The target was the Asp23/Gls24 family envelope stress response protein from Sulfobacillus harzensis, possibly a single domain of it.

Target sequence: MEKRTEWGQTIIHDEVLAALASRAALSVPGVVQMSQHGLADNLNSLVRHDILARGVRVDESGDGHYDVDLFLMVQYGVKIAQVGRQVADRVNQALKEAVGSYPDHIGIHVEGVRTIEN

Starting nanobody (VHH), numbered sequentially along the chain: QVQLVESGGGLVQAGGSLRLSCAASGSTFSSYNMGWYRQAPGKQRDFLAVIDTDGVRVYADSVKGRFTISRDNAKNTAYLQMNSLKVEDTAVYYCAASRTLTDDFDYWGQGTQVTVSS

All structures and changes in binding described here were computed, not measured.

## Variant 1: position 56

The read on Val56 to Arg was a probable large loss in predicted affinity. This CDR2 valine had rested against the target's Ala88 and Ile106, and with arginine the complex could not be modelled reliably. A long, charged side chain probably suited that small nonpolar patch poorly, especially near the target's own Arg85.

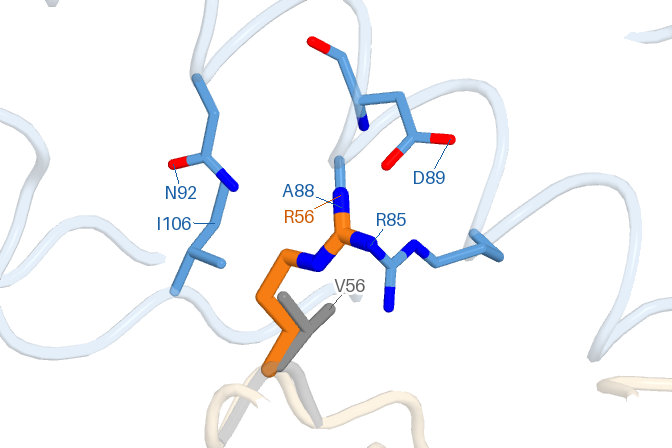
Val56 to Arg laid onto the earlier pose near target Arg85, Ala88 and Ile106, with the old side chain gray, the new one orange and target residues blue. Dashes in these pictures mark polar contacts in a single prediction; the description keeps to bonds found in a majority of the models.

## Variant 2: position 59

Modelling Tyr59 to Gly suggested much poorer binding. In CDR2, Tyr59 had made backbone hydrogen bonds to the target's Ile108 and Val110 while lying against His109. The variant had no dependable pose. Glycine can form the same backbone bonds, but it offers no side chain to His109, and its flexibility may have loosened the pairing with the target's strand.

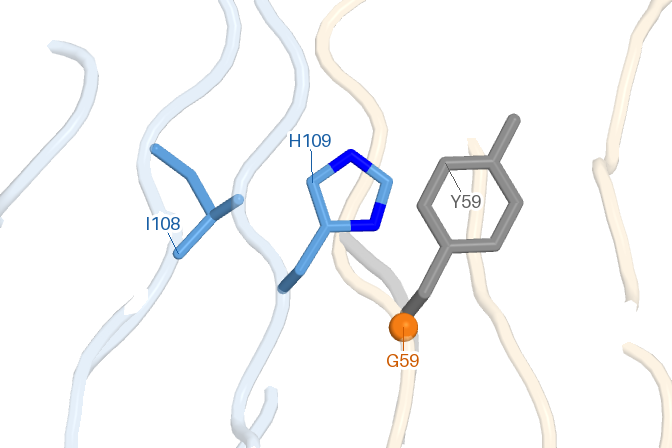
Tyr59 to Gly beside target Ile108 and His109.

## Variant 3: position 58

The binder was changed from Val58 to Tyr, and the predicted outcome was a steep decline in binding. This CDR2 valine had nestled among the target's Ile80, Gly84 and Ile108, between helix and strand. With tyrosine, the binder's placement became uncertain. The gap left by the small Gly84 was probably too tight for an aromatic ring.

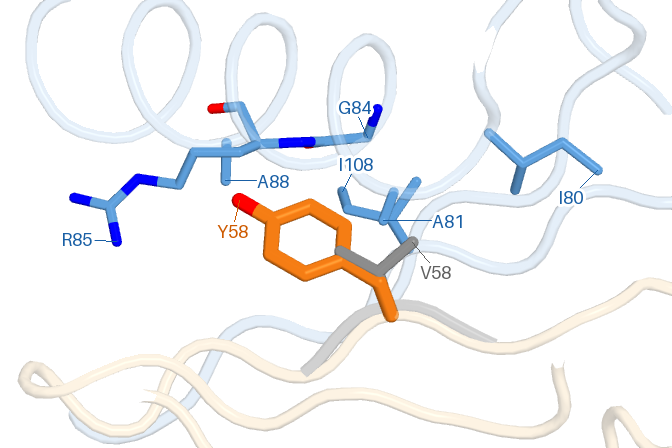
Val58 to Tyr laid onto the earlier pose among target Ile80, Gly84, Arg85 and Ile108.

## Variant 4: position 56

With Val56 to Phe in place, the binder was predicted to fall far short of the working design. No reliable arrangement replaced the valine's contacts with target Ala88 and Ile106. Phenylalanine is nonpolar like valine, so this result and the arginine one together suggested that the site had little room to spare.

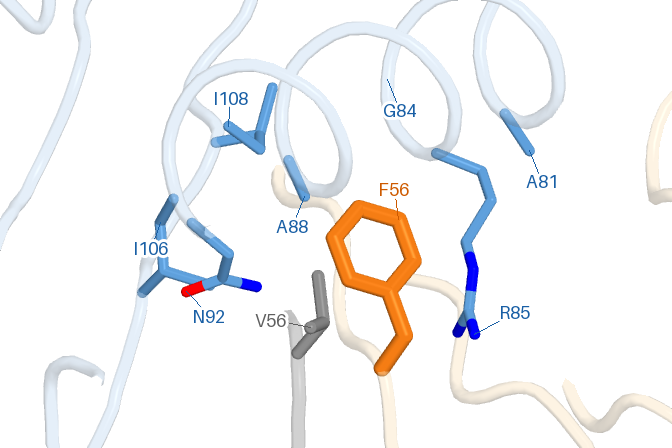
Val56 to Phe near target Arg85, Ala88, Ile106 and Ile108.

## Variant 5: position 59

The call for Tyr59 to Val was that predicted binding was sharply down. The pairing with target Ile108 and Val110 and the contact with His109 gave way to an ill-defined complex. Valine generally favors strands, so backbone preference alone seemed insufficient. The broad tyrosine side chain against His109 probably mattered too.

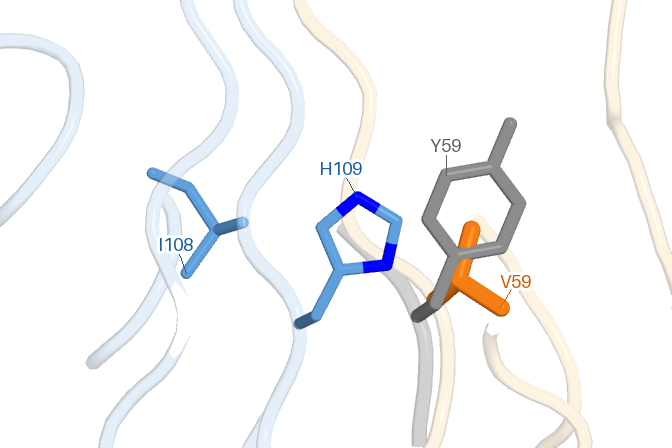
Tyr59 to Val laid onto the earlier pose beside target Ile108 and His109.

## Variant 6: position 52

The Asp52 to Asn variant was expected to bind far more weakly than the working design. Asp52, in CDR2, had formed a salt bridge with the target's Arg85, and the variant could not be docked with confidence. Asparagine removed the charge without adding any packing surface, which may have left nothing to compensate.

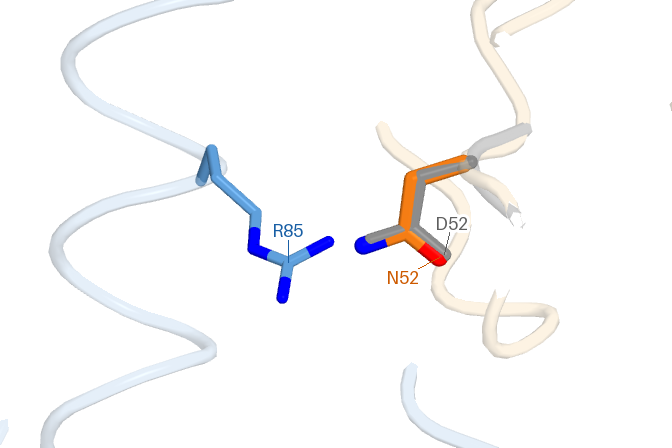
Asp52 to Asn laid onto the earlier pose next to target Arg85.

## Variant 7: positions 55, 57, 59 and 103

The read on Gly55 to Tyr, Arg57 to Tyr, Tyr59 to His and Asp103 to Lys together was a probable large loss in predicted affinity. In CDR2, Gly55 had only grazed target Ile106, while Arg57 had leaned on His105 and paired its backbone with Ile106 and Ile108. Tyr59 had continued that pairing. In CDR3, Asp103 had touched the target's Lys79 and hydrogen-bonded to the backbone of Ala81.

No trustworthy pose emerged. A lysine beside target Lys79 was plausibly unfavorable, but no single mutation could be blamed.

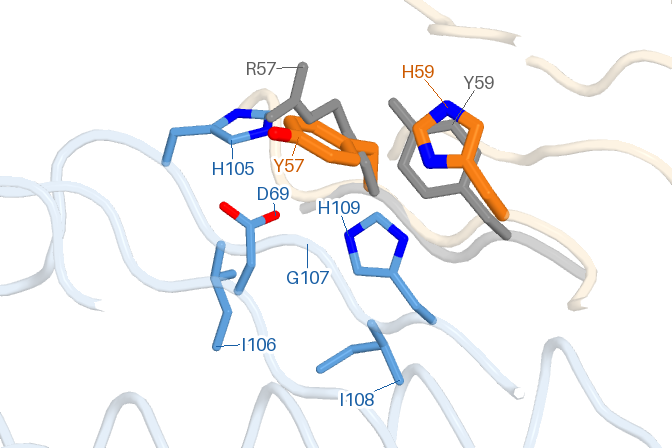
Arg57 to Tyr and Tyr59 to His laid onto the earlier pose along target His105 to His109.

## Variant 8: positions 57, 98, 101 and 103

Modelling Arg57 to Thr with the CDR3 mutations Ser98 to Thr, Leu101 to Gly and Asp103 to Asn suggested much poorer binding. Arg57 had lain along the target's strand, Leu101 against its Arg85 and Asp103 by its Lys79 and Ala81. Ser98 had made no lasting contact. The new complex was too uncertain to interpret. Losing both the leucine side chain and the aspartate charge may have weakened CDR3's hold, though these effects were not separated.

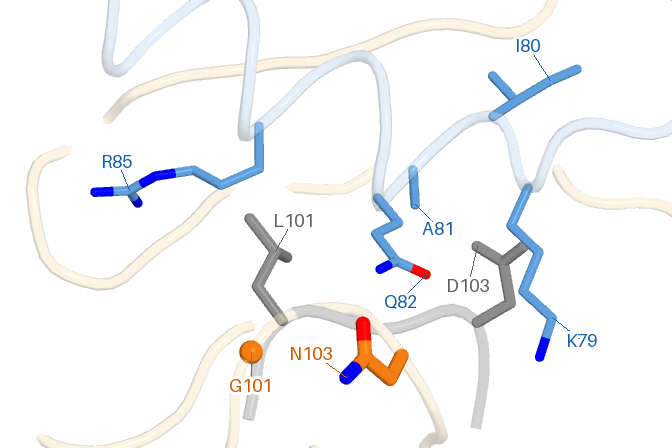
Asp103 to Asn and Leu101 to Gly laid onto the earlier pose near target Lys79, Ala81, Gln82 and Arg85.

## Variant 9: position 103

The binder was changed from Asp103 to Trp, and the predicted outcome was a decline in binding. The aspartate had sat by target Lys79 and bonded to the Ala81 backbone, whereas the variant had no settled pose. A small, negative side chain suits the exposed backbone NH groups at the start of a helix, and a bulky indole probably could not fill that role.

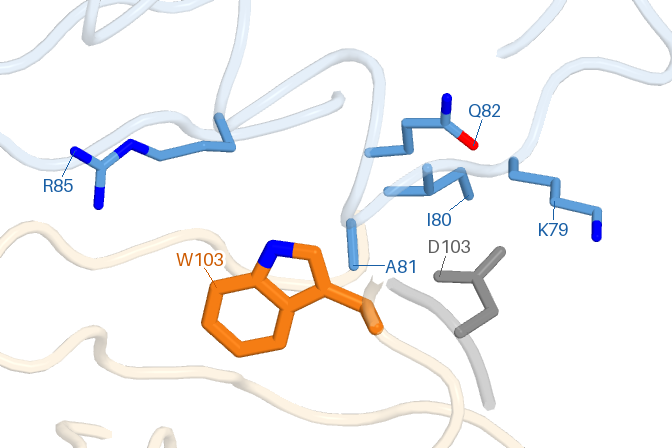
Asp103 to Trp laid onto the earlier pose near target Lys79, Ile80, Ala81 and Gln82.

## Variant 10: position 59

With Tyr59 to Glu in place, the binder was predicted to do far worse than the working design. Tyrosine's contacts with target Ile108, His109 and Val110 again gave way to an unreliable model. Glycine, valine and glutamate all lack a ring, consistent with a preference for a flat surface against His109.

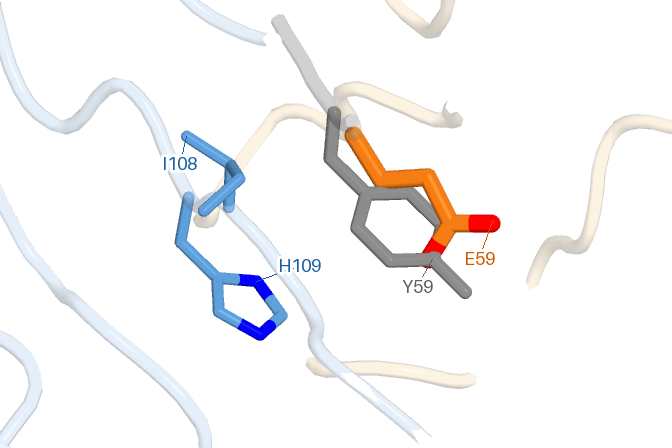
Tyr59 to Glu beside target Ile108 and His109.

## Variant 11: position 55

The call for Gly55 to Arg was that predicted binding was sharply up. Glycine had merely brushed target Ile106, whereas arginine reached across to lie against His105. The added contact may have secured that end of the strand, and the nearby target Asp104 may have favored a positive charge, although no salt bridge to it was seen. The gain came despite the binder's Asp54 losing its salt bridge to target Arg85. This variant became the working design.

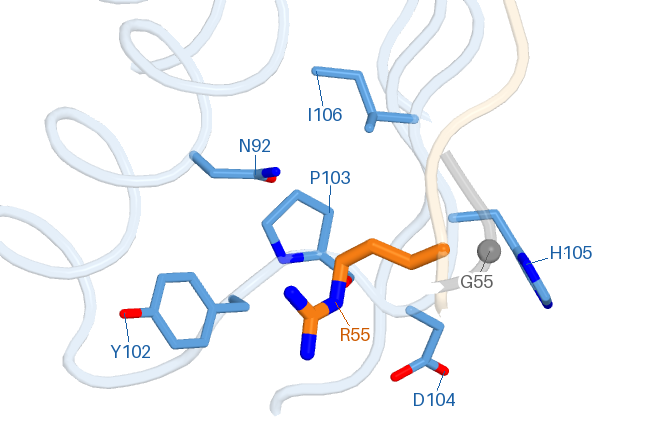
Gly55 to Arg near target Asp104, His105 and Ile106.

## Variant 12: positions 33, 52, 56 and 59

The variant combining Asn33 to Gln, Asp52 to Asn, Val56 to Asp and Tyr59 to Phe was expected to bind far more weakly than the working design. Asn33, in CDR1, had skimmed target Arg85, and Asp52 had formed a salt bridge with it. Val56 had covered target Ala88 and Ile106, and Tyr59 had met His109.

The binder could not be placed with any certainty. Asp52 to Asn had already done badly alone, and Asp56 would put a charge on a nonpolar patch, so the mild changes at 33 and 59 could not be judged.

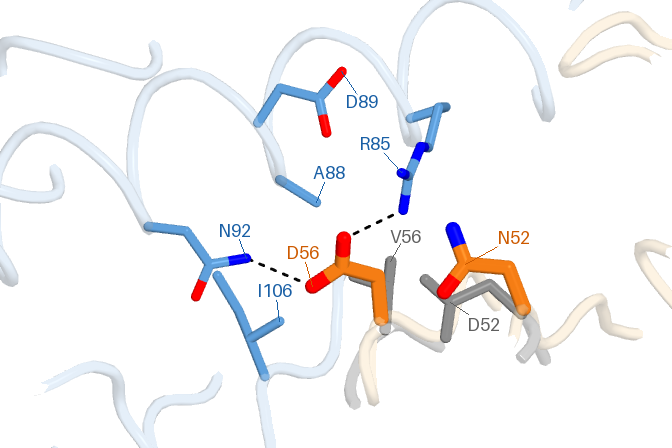
Val56 to Asp and Asp52 to Asn near target Arg85, Ala88 and Ile106.

## Variant 13: position 58

The read on Val58 to Ile was probably no real difference in predicted affinity. Isoleucine kept the contacts with target Gly84 and Ile108 but traded Ile80 for Ala81 and Arg85. The pocket apparently tolerated an extra carbon without rewarding it, and the working design kept Val58.

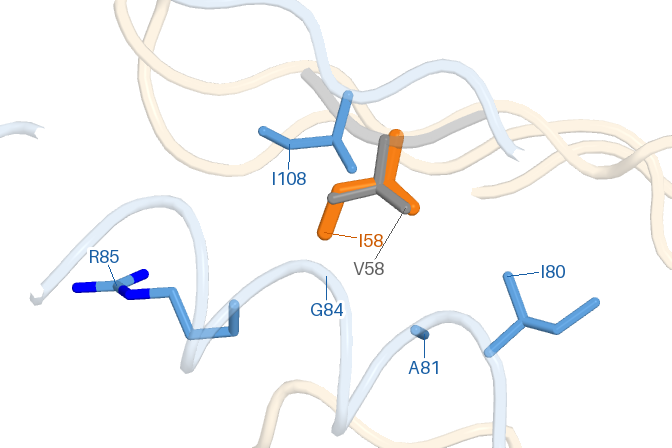
Val58 to Ile among target Ile80, Ala81, Gly84, Arg85 and Ile108.

## Variant 14: position 55

Modelling Arg55 to Leu suggested poorer binding. Both side chains lay against target His105, so the contacts did not explain the difference. Arginine's charge or longer reach may have contributed, and Arg55 stayed.

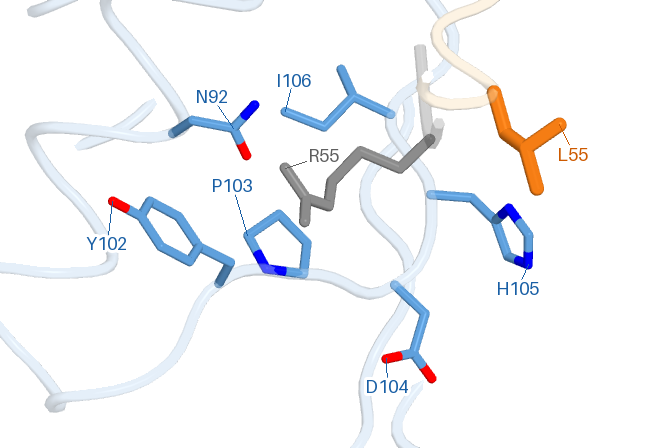
Arg55 to Leu near target Asp104, His105 and Ile106.

## Variant 15: position 50

The binder was changed from Val50 to Arg, and the predicted outcome was a steep decline in binding. This CDR2 valine had made only glancing contact with target Ala81, and the variant yielded no credible pose. Arginine probably crowded the helix and brought a positive charge close to target Arg85.

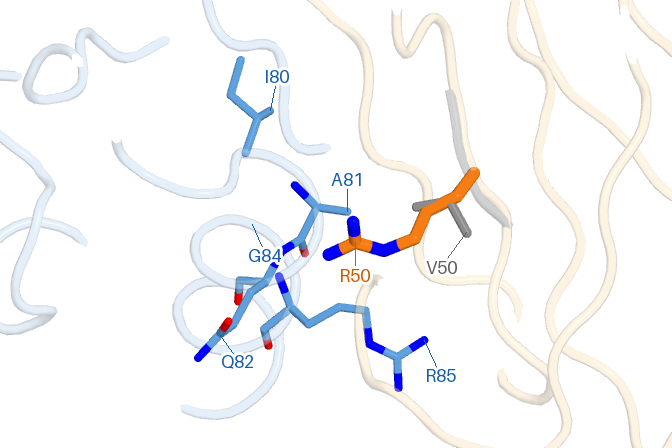
Val50 to Arg laid onto the earlier pose near target Ala81, Gly84 and Arg85.

## Variant 16: position 57

With Arg57 to Phe in place, the binder was predicted to underperform the working design. The backbone bonds to target Ile106 and Ile108 survived, but arginine's hydrogen bond to His105 was replaced by ring contacts with His105 and Gly107. An aromatic ring may have suited this stretch less well than a polar side chain. The working design kept Arg57.

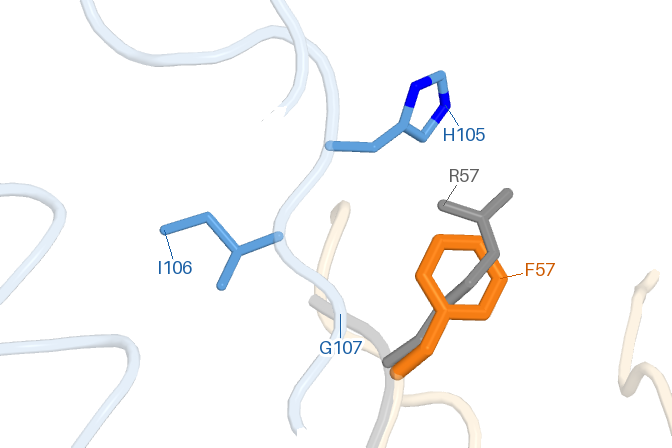
Arg57 to Phe beside target His105, Ile106 and Gly107.

## Variant 17: position 52

The call for Asp52 to Tyr was that predicted binding was up. Tyrosine gave up the salt bridge to target Arg85 but still lay against that residue, and it added a hydrogen bond to the Ala81 backbone. Meanwhile the binder's Asp54 regained its salt bridge to Arg85. An aromatic ring can stack favorably with arginine, which may explain why tyrosine could replace the acid when asparagine could not. This variant became the working design.

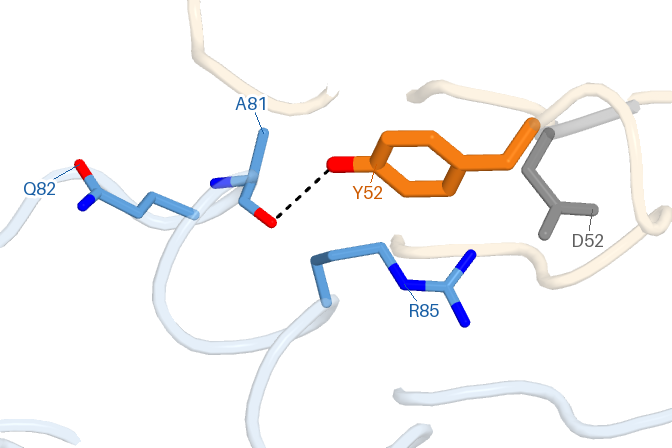
Asp52 to Tyr near target Ala81, Gln82 and Arg85.

## Variant 18: positions 52, 57, 100 and 101

The variant combining Tyr52 to Phe, Arg57 to Thr, Thr100 to Glu and Leu101 to Val was expected to bind more tightly than the working design. Phe52 lost the hydrogen bond to target Ala81 but stayed against Arg85, and Thr57 kept the backbone pairing with Ile106 and Ile108. In CDR3, neither threonine nor glutamate at 100 made steady contact, while Val101 touched target Gln82 as well as Arg85.

Elsewhere, the binder's Val50 settled against target Ala81, and Asp103 gained hydrogen bonds to the Ile80 backbone and to Gln82. The binder may have seated more closely on the helix, but no one mutation could be credited. All four were carried forward.

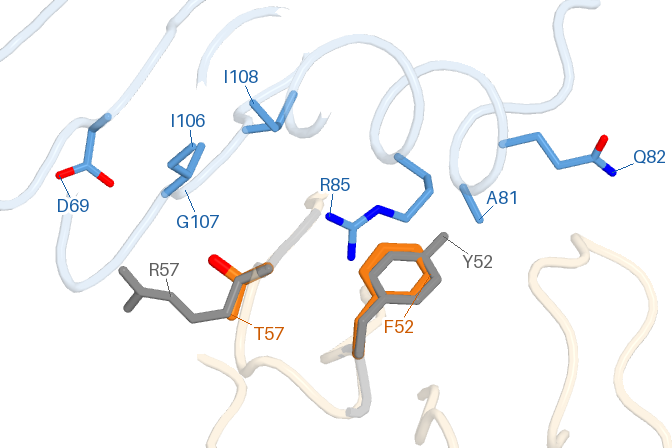
Arg57 to Thr and Tyr52 to Phe near target Ala81, Arg85, Ile106 and Ile108.

## The overall best design

Variant 18 was the best design, with a confidently modelled interface and predicted binding far above that of the start. It differed from the starting nanobody by Asp52 to Phe, Gly55 to Arg, Arg57 to Thr, Thr100 to Glu and Leu101 to Val.

Final sequence: QVQLVESGGGLVQAGGSLRLSCAASGSTFSSYNMGWYRQAPGKQRDFLAVIFTDRVTVYADSVKGRFTISRDNAKNTAYLQMNSLKVEDTAVYYCAASREVTDDFDYWGQGTQVTVSS

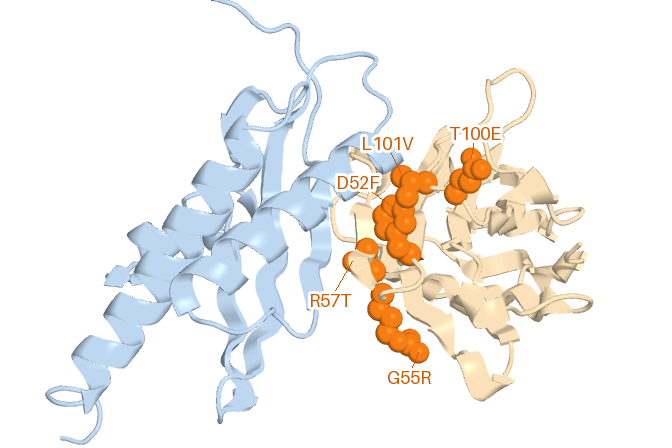
The final complex, with the target pale blue, the binder pale orange and the side chains that differ from the start as orange spheres.

## What this target wants

The predictions favored a binder that paired its backbone with the target's Ile106 to Val110 strand, through positions 57 and 59 and framework Asp61. Tyrosine was preferred at 59, against target His109, while 57 could be arginine or threonine. Arginine at 55 beat both glycine and leucine, although its His105 contact was not evident in the final model.

Against the target's helix, the predictions favored compact nonpolar side chains: valine at 50 and 56, and valine or isoleucine at 58. Framework Phe47 covered target Ile80. Target Arg85 was best met by an aromatic ring at 52, the acid at 54 and a nonpolar residue at 101, while Asp103 suited the start of the helix beside target Lys79.

The changes to avoid, on these predictions, were bulky residues at 50, 56, 58 and 103, asparagine at 52, phenylalanine at 57 and loss of the ring at 59.